Side-chain swaps in a nanobody against a Granulibacter bethesdensis transcriptional regulatory protein

The starting design was a 123-residue nanobody, modelled against a transcriptional regulatory protein from Granulibacter bethesdensis, or possibly one domain of it.

Target: MHQYEPYPISIPARTSETMTMLDVTADICPMTFVRTRIALDKLPSGALLSVLTAGDEASRNVPQSAAALGHEIIAIEHPQPGQTRILIRRQ

Starting nanobody: QVQLQESGGGLVQPGGSLRLSCAASGDNFGVYPMGWYRQAPGHQRELVAVKRSISSTDYTESVKGRFTISRDNARKMVYLQMNSLKPEDTAVYYCNAESPYIGSYPGERDDYWGQGTQVTVSS

Predicted complex (target, then binder):
């Protein structure tokens, strides 16, 4: 039986590095990743991007597509049911 | 879910080489850092190598310069090329998919492990 359980540590609390925040919860695929890619392309190598998504499709597609481009998926968390935050390091 | 199956282990002479393979199945393979661990009898399982991204690779000190981890995301394969093998490298070798989830759903934080492949370095 799988239920949502709040995790006590959020992505901002796990890292002291400054990071760019992007909210794509109002978008639908493929725009969710298009906006994520634009944000990543503007960042220098090694910089962090935090992406907040809503819905199952974006929560899987954004991290998969970012990883396929070679960026590192540092962490994935669910701040609340139906939302997913992905921390990505620009390659 | 990710399922992992290792192959390529065996008996080899000191100074020899082996190439281990790890076949992954399931969704989302590309987001997982992939690694190799080993466990000799009477010892704790230890990291051998991990590949976190194209440019981020770590090795335990005792294998640096001798072992190379590589990854083919299109074929969902992870490899460990082991050269200049020593009796001390004798162990069961495990493929690992490290969960990036810090997660709120049961099981989401769990790593995935293969069943292991035996490597024996002996005369």
């Amino acid at each position: 039986m799988h239920q949502y359980e709040p995790y006590p540590i959020s992505i901002p609390a796990r890292t002291s590095e400054t990071m760019t925040m992007l909210d794509v919860t109002a978008d639908i695929c493929p725009m969710t990743f298009v906006r994520t890619r634009i944000a990543l392309d503007k960042l220098p190598s090694g910089a962090l991007l935090s992406v907040l998504t809503a819905g199952d499709e974006a929560s899987r597609n954004v991290p998969q597509s970012a990883a396929a481009l070679g960026h590192e998926i540092i962490a994935i968390e669910h701040p609340q049911p139906g939302q997913t935050r992905i921390l990505i390091r620009r390659q | 879910q990710v399922q992992l199956q290792e192959s390529g282990g065996g008996l080899v002479q000191p100074g020899g080489s082996l190439r281990l393979s790890c076949a992954a199945s399931g969704d989302n393979f590309g987001v997982y850092p992939m690694g190799w661990y080993r466990q000799a009898p009477g010892h704790q399982r230890e990291l051998v190598a991990v590949k976190r991204s194209i440019s981020s690779t770590d090795y335990t000190e005792s294998v640096k310069g001798r072992f190379t981890i590589s990854r083919d995301n299109a074929r969902k394969m992870v490899y460990l090329q082991m050269n200049s093998l020593k009796p001390e490298d004798t162990a069961v070798y495990y493929c690992n998919a490290e969960s990036p989830y810090i997660g709120s759903y049961p099981g989401e934080r769990d790593d995935y492990w293969g069943q292991g492949t035996q490597v024996t370095v002996s005369s």

Residues are numbered sequentially along each chain, not by an antibody scheme. Nothing was measured: all structures and effects on binding were predicted by a model.

The binder's CDR1 lay against a target helix at P63 and Q64, and CDR2 met target G70 and E72. CDR3 paired its backbone with the target strand at I76, then reached target H78 and the N-terminal loop from Q3 to Y7. Each round was compared with the reference, the best design up to that point, which was initially this one.

(1) The binder swap Y105→P was computed to be unfavorable. In CDR3, the tyrosine had rested against target Q3, Y4 and H78, whereas proline held no lasting contact and the nanobody shifted. Its small ring probably could not span the same surface.

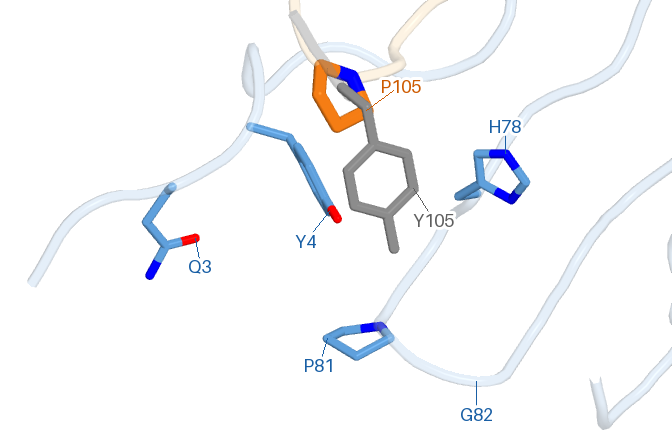
Y105→P near target Q3, Y4 and H78, with the old side chain gray, the new one orange and target residues blue. Each close-up shows one of several predicted models, with close polar atoms joined by dashes; some don't hold up in repeat predictions, and the text doesn't count them.

(2) I102→Y, also in CDR3, gave a poorer predicted binder. The backbone hydrogen bond to target I76 survived, but the side chain left target Y7, R14 and E77 for I9 and A75. The aromatic ring may have been too bulky for the space isoleucine filled.

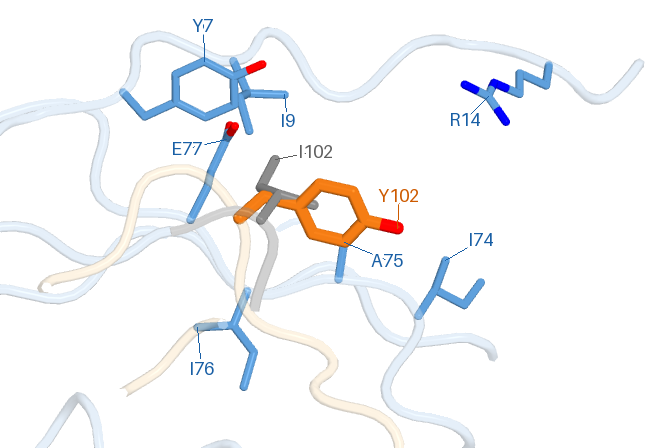
I102→Y among target Y7, I9, R14, A75, I76 and E77.

(3) E108→S was predicted to destabilize the complex greatly. This CDR3 glutamate had hydrogen-bonded to target H78, which the shorter serine did not reach. The nanobody moved, and binder Y105 also lost H78, suggesting that the glutamate helped position the loop.

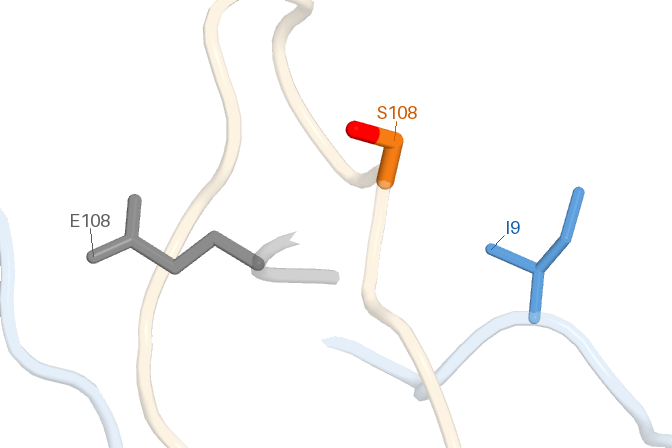
E108→S near target I9, with the old binder laid onto the new pose.

(4) G103→M + P106→H was far inferior by the score. The original CDR3 residues had only grazed the target, glycine at Y7, I76 and H78 and proline at H2 and Q3. The variant could not be placed reliably. Both glycine and proline shape loops, so either loss could have been responsible.

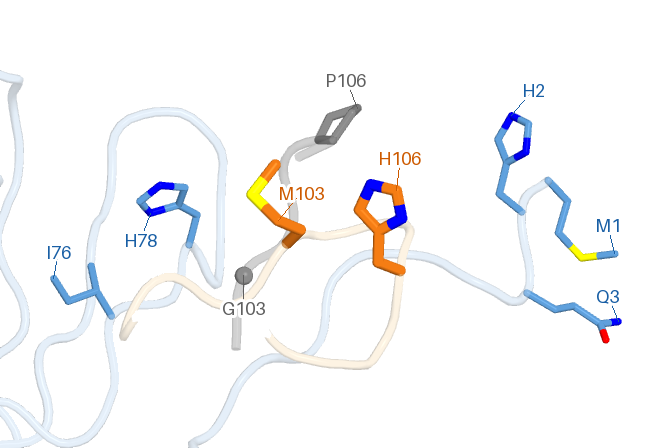
G103→M + P106→H near target H2, Q3, I76 and H78.

(5) In CDR2, R52→Y was expected to hurt binding severely. Tyrosine still lay against target E72, but the nanobody was displaced and CDR3 lost contact with target E77 and Y4. Removing a positive charge beside the glutamate was a plausible cause.

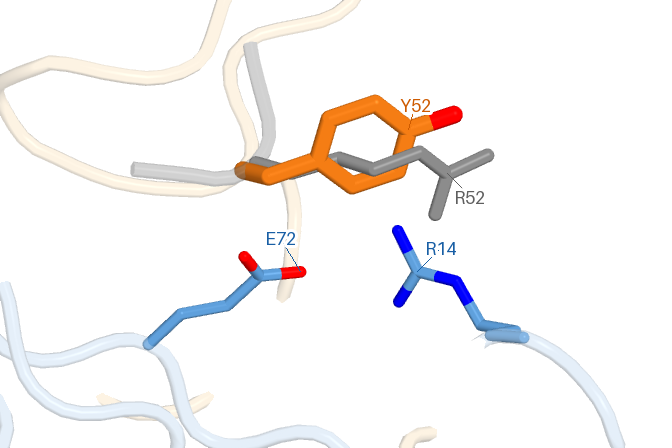
R52→Y beside target E72 and R14.

(6) G103→I produced a much poorer predicted binder. Where glycine had hardly met the target, isoleucine touched E77 and formed a backbone hydrogen bond with H78, while binder S104 lost target Y4. These contacts did not explain so large a penalty; the loop may have needed glycine's flexibility.

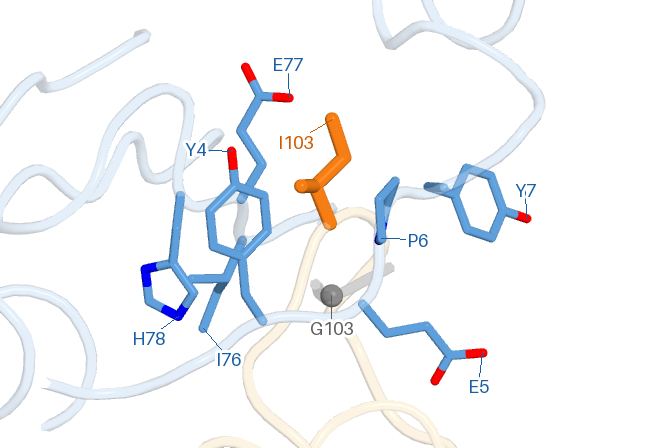
G103→I near target Y7, I76, E77 and H78.

(7) The CDR3 pair Y105→T + R109→F was computed to be highly unfavorable. The tyrosine had covered target Q3, Y4 and H78, and the arginine had leaned on target Y7. No dependable binding arrangement emerged, so new contacts could not be read, nor the two swaps separated.

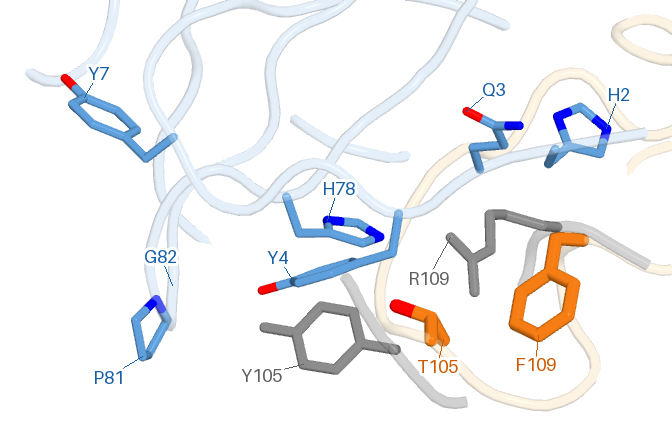
Y105→T + R109→F near target Q3, Y4, Y7 and H78.

(8) V31→A + Y105→N was predicted to destabilize the complex. In CDR1, valine had touched target P63, Q64 and I73, of which alanine kept only P63. Asparagine retained none of the tyrosine's partners. Both smaller side chains gave up packing, and either may have contributed.

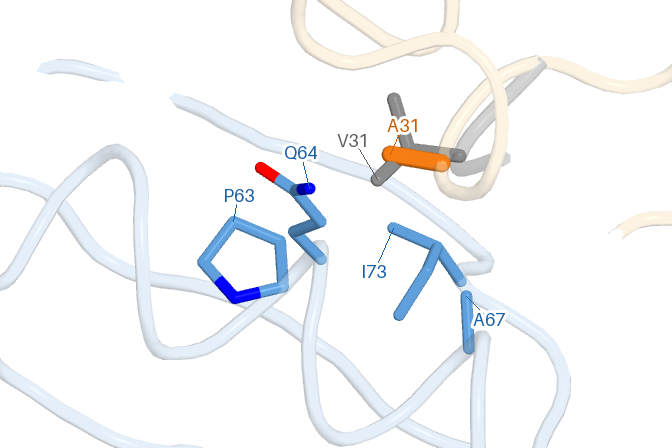
V31→A near target P63, Q64 and I73.

(9) G30→S in CDR1 was inferior by the score. Glycine had brushed target A67, and serine brushed both Q64 and A67, while binder I102 lost target E77. The local contacts offered little explanation.

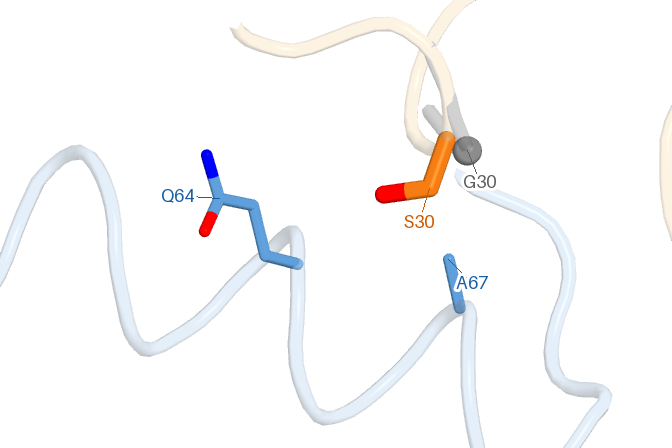
G30→S beside target Q64 and A67.

(10) G30→N + Y105→D + P106→E was expected to hurt. Asparagine only skimmed the target helix at Q64, A67 and A68, and neither new acid held the target, so the tyrosine's packing was forfeited. The nanobody repositioned and binder E108 lost its hydrogen bond to target H78. The starting design remained the reference.

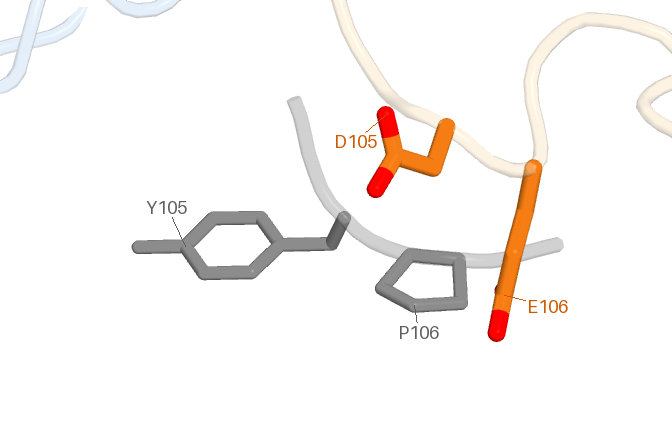
Y105→D + P106→E, with the old binder laid onto the new pose and no target residue close enough to draw.

(11) S55→T + E98→R + R109→K was predicted to stabilize the complex and became the reference. Binder positions 55 and 98 had made no lasting contact. Now T55 in CDR2 hydrogen-bonded to the backbone of target G70, and R98 in CDR3 bonded to the backbone of Y7 while lying along Y7 and I9. K109 gave up Y7, but the reoriented nanobody brought binder V50 and R52 against it. Arginine's reach and hydrogen-bond donors plausibly suited this loop, although no swap was isolated.

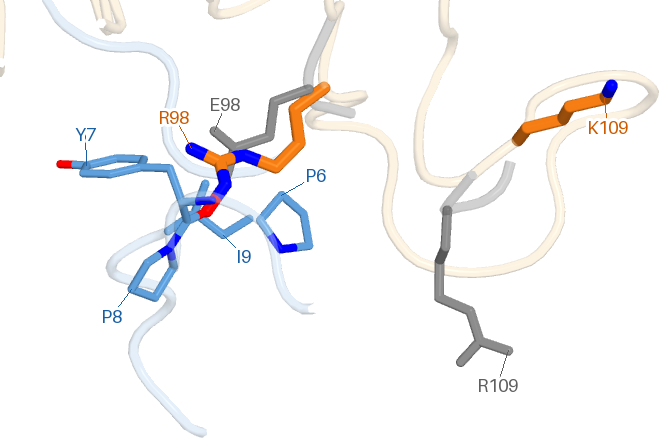
E98→R + R109→K near target P6, Y7, P8 and I9, with the old binder laid onto the new pose.

(12) With S53→D + Y101→I, the design was a far poorer predicted binder. In CDR2, aspartate stayed against target E72 as serine had, bringing two negative charges together. In CDR3, isoleucine retained the tyrosine's contact with target I76. Repulsion was the more visible explanation, though losing the aromatic ring may also have mattered.

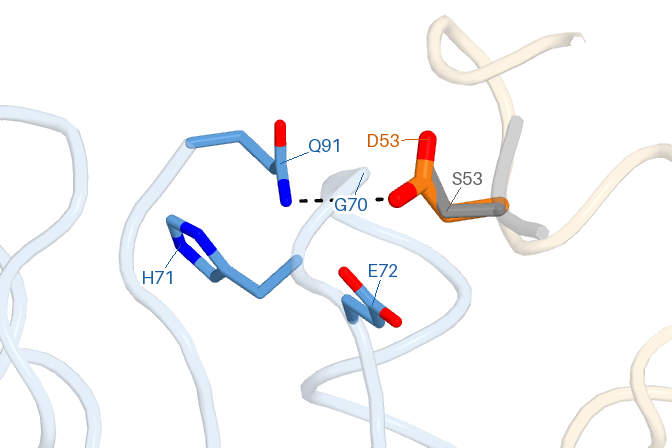
S53→D near target G70, H71 and E72.

(13) T55→S + D111→R was computed to be favorable and was carried forward. The restored serine kept the hydrogen bond to target G70. At the end of CDR3, aspartate had made no stable contact, whereas arginine lay against target P6 and P8. Binder S53 also bonded to G70, and Y105 reached target I76. A long cationic side chain may have suited a loop bearing target E5, but the swaps were not tested apart.

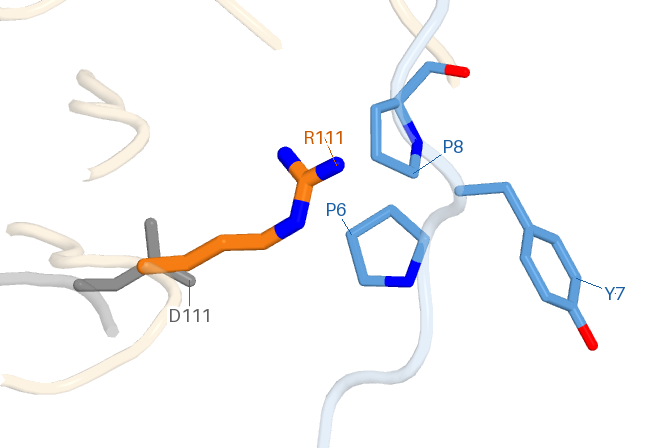
D111→R beside target P6, Y7 and P8.

(14) N28→M in CDR1 yielded a better predicted binder, which became the reference. Asparagine had hydrogen-bonded to target Q64; methionine instead lay along both R60 and Q64, and the backbone of binder D27 gained a bond to Q64. Wider coverage of the helix apparently outweighed the lost bonds, including those from binder S53 and S55 to target G70.

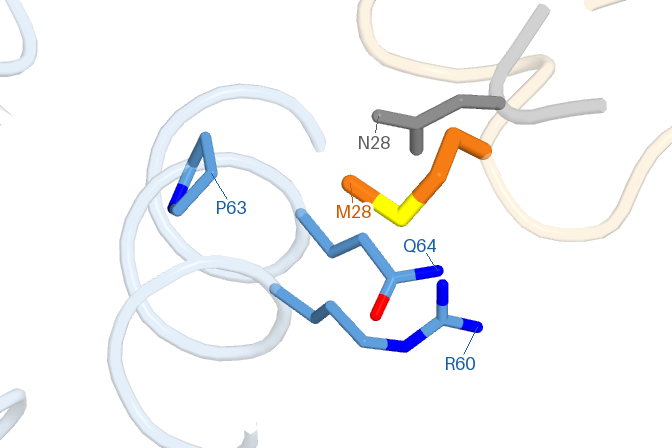
N28→M near target R60, P63 and Q64.

(15) M28→G was expected to hurt. Glycine left target R60 and scarcely reached Q64, and the bond from binder D27 to Q64 disappeared. This supported the inference that a long side chain here helped seat CDR1.

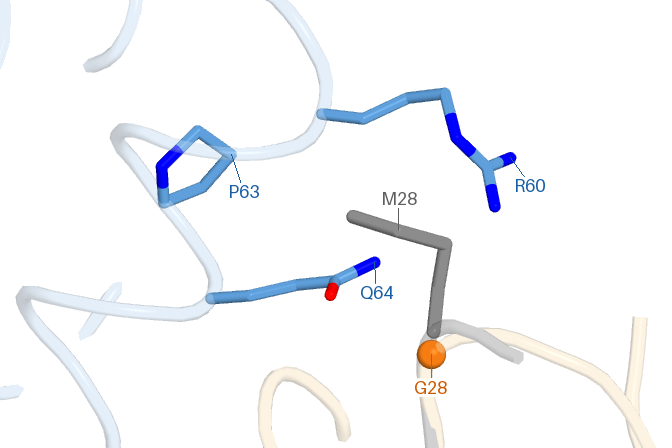
M28→G near target R60, P63 and Q64.

(16) D27→Y + I102→P + R111→M was computed to be strongly unfavorable, and no credible complex was obtained. In the reference, binder D27 formed a salt bridge with target R60, R111 formed another with E5, and I102 touched A75 and paired its backbone with I76. The swaps removed both charges and, through proline, a backbone hydrogen-bond donor. Any of these losses could have been decisive.

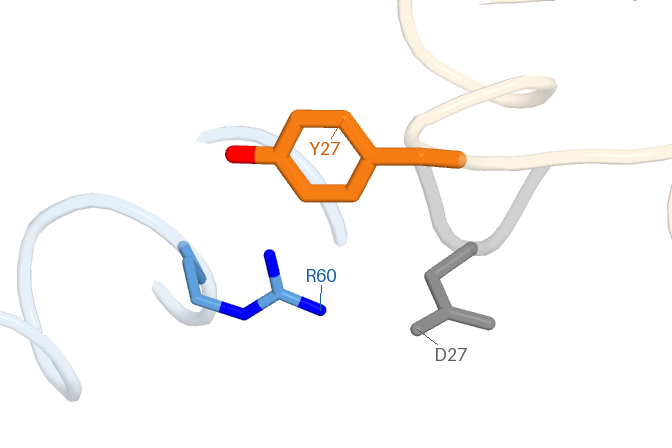
D27→Y near target R60, with the variant laid onto the earlier design's pose.

The best design was that of round 14, carrying N28→M + E98→R + R109→K + D111→R. It was far superior to the start by the score, and its interface was predicted with confidence.

Final nanobody: QVQLQESGGGLVQPGGSLRLSCAASGDMFGVYPMGWYRQAPGHQRELVAVKRSISSTDYTESVKGRFTISRDNARKMVYLQMNSLKPEDTAVYYCNARSPYIGSYPGEKDRYWGQGTQVTVSS

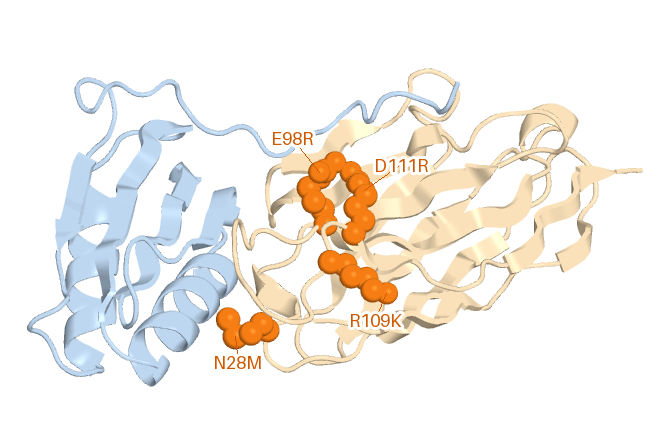
The final complex, with the target pale blue, the binder pale orange and side chains differing from the start as orange spheres.

For this target, the predictions favored backbone pairing with the strand at I76 through binder P100 and I102, with isoleucine at 102, a flexible glycine at 103 and tyrosine at 105, which finally covered target I76 to H78. The target helix suited a long, nonpolar M28 across R60 and Q64, with binder V31 against P63 and I73. Complementary charges flanked the strand pairing: binder D27 faced target R60, R52 faced E72, and R111 faced E5, while R98 bonded to the Y7 backbone. The arginines at 98 and 111, however, arrived only alongside other swaps.

The predictions disfavored shrinking binder M28 or Y105, enlarging G30, I102 or G103, replacing R52 with tyrosine and, in the starting arrangement, shortening E108. Less certainly, since they came from combined swaps, they argued against an acid beside target E72 and a proline at binder position 102.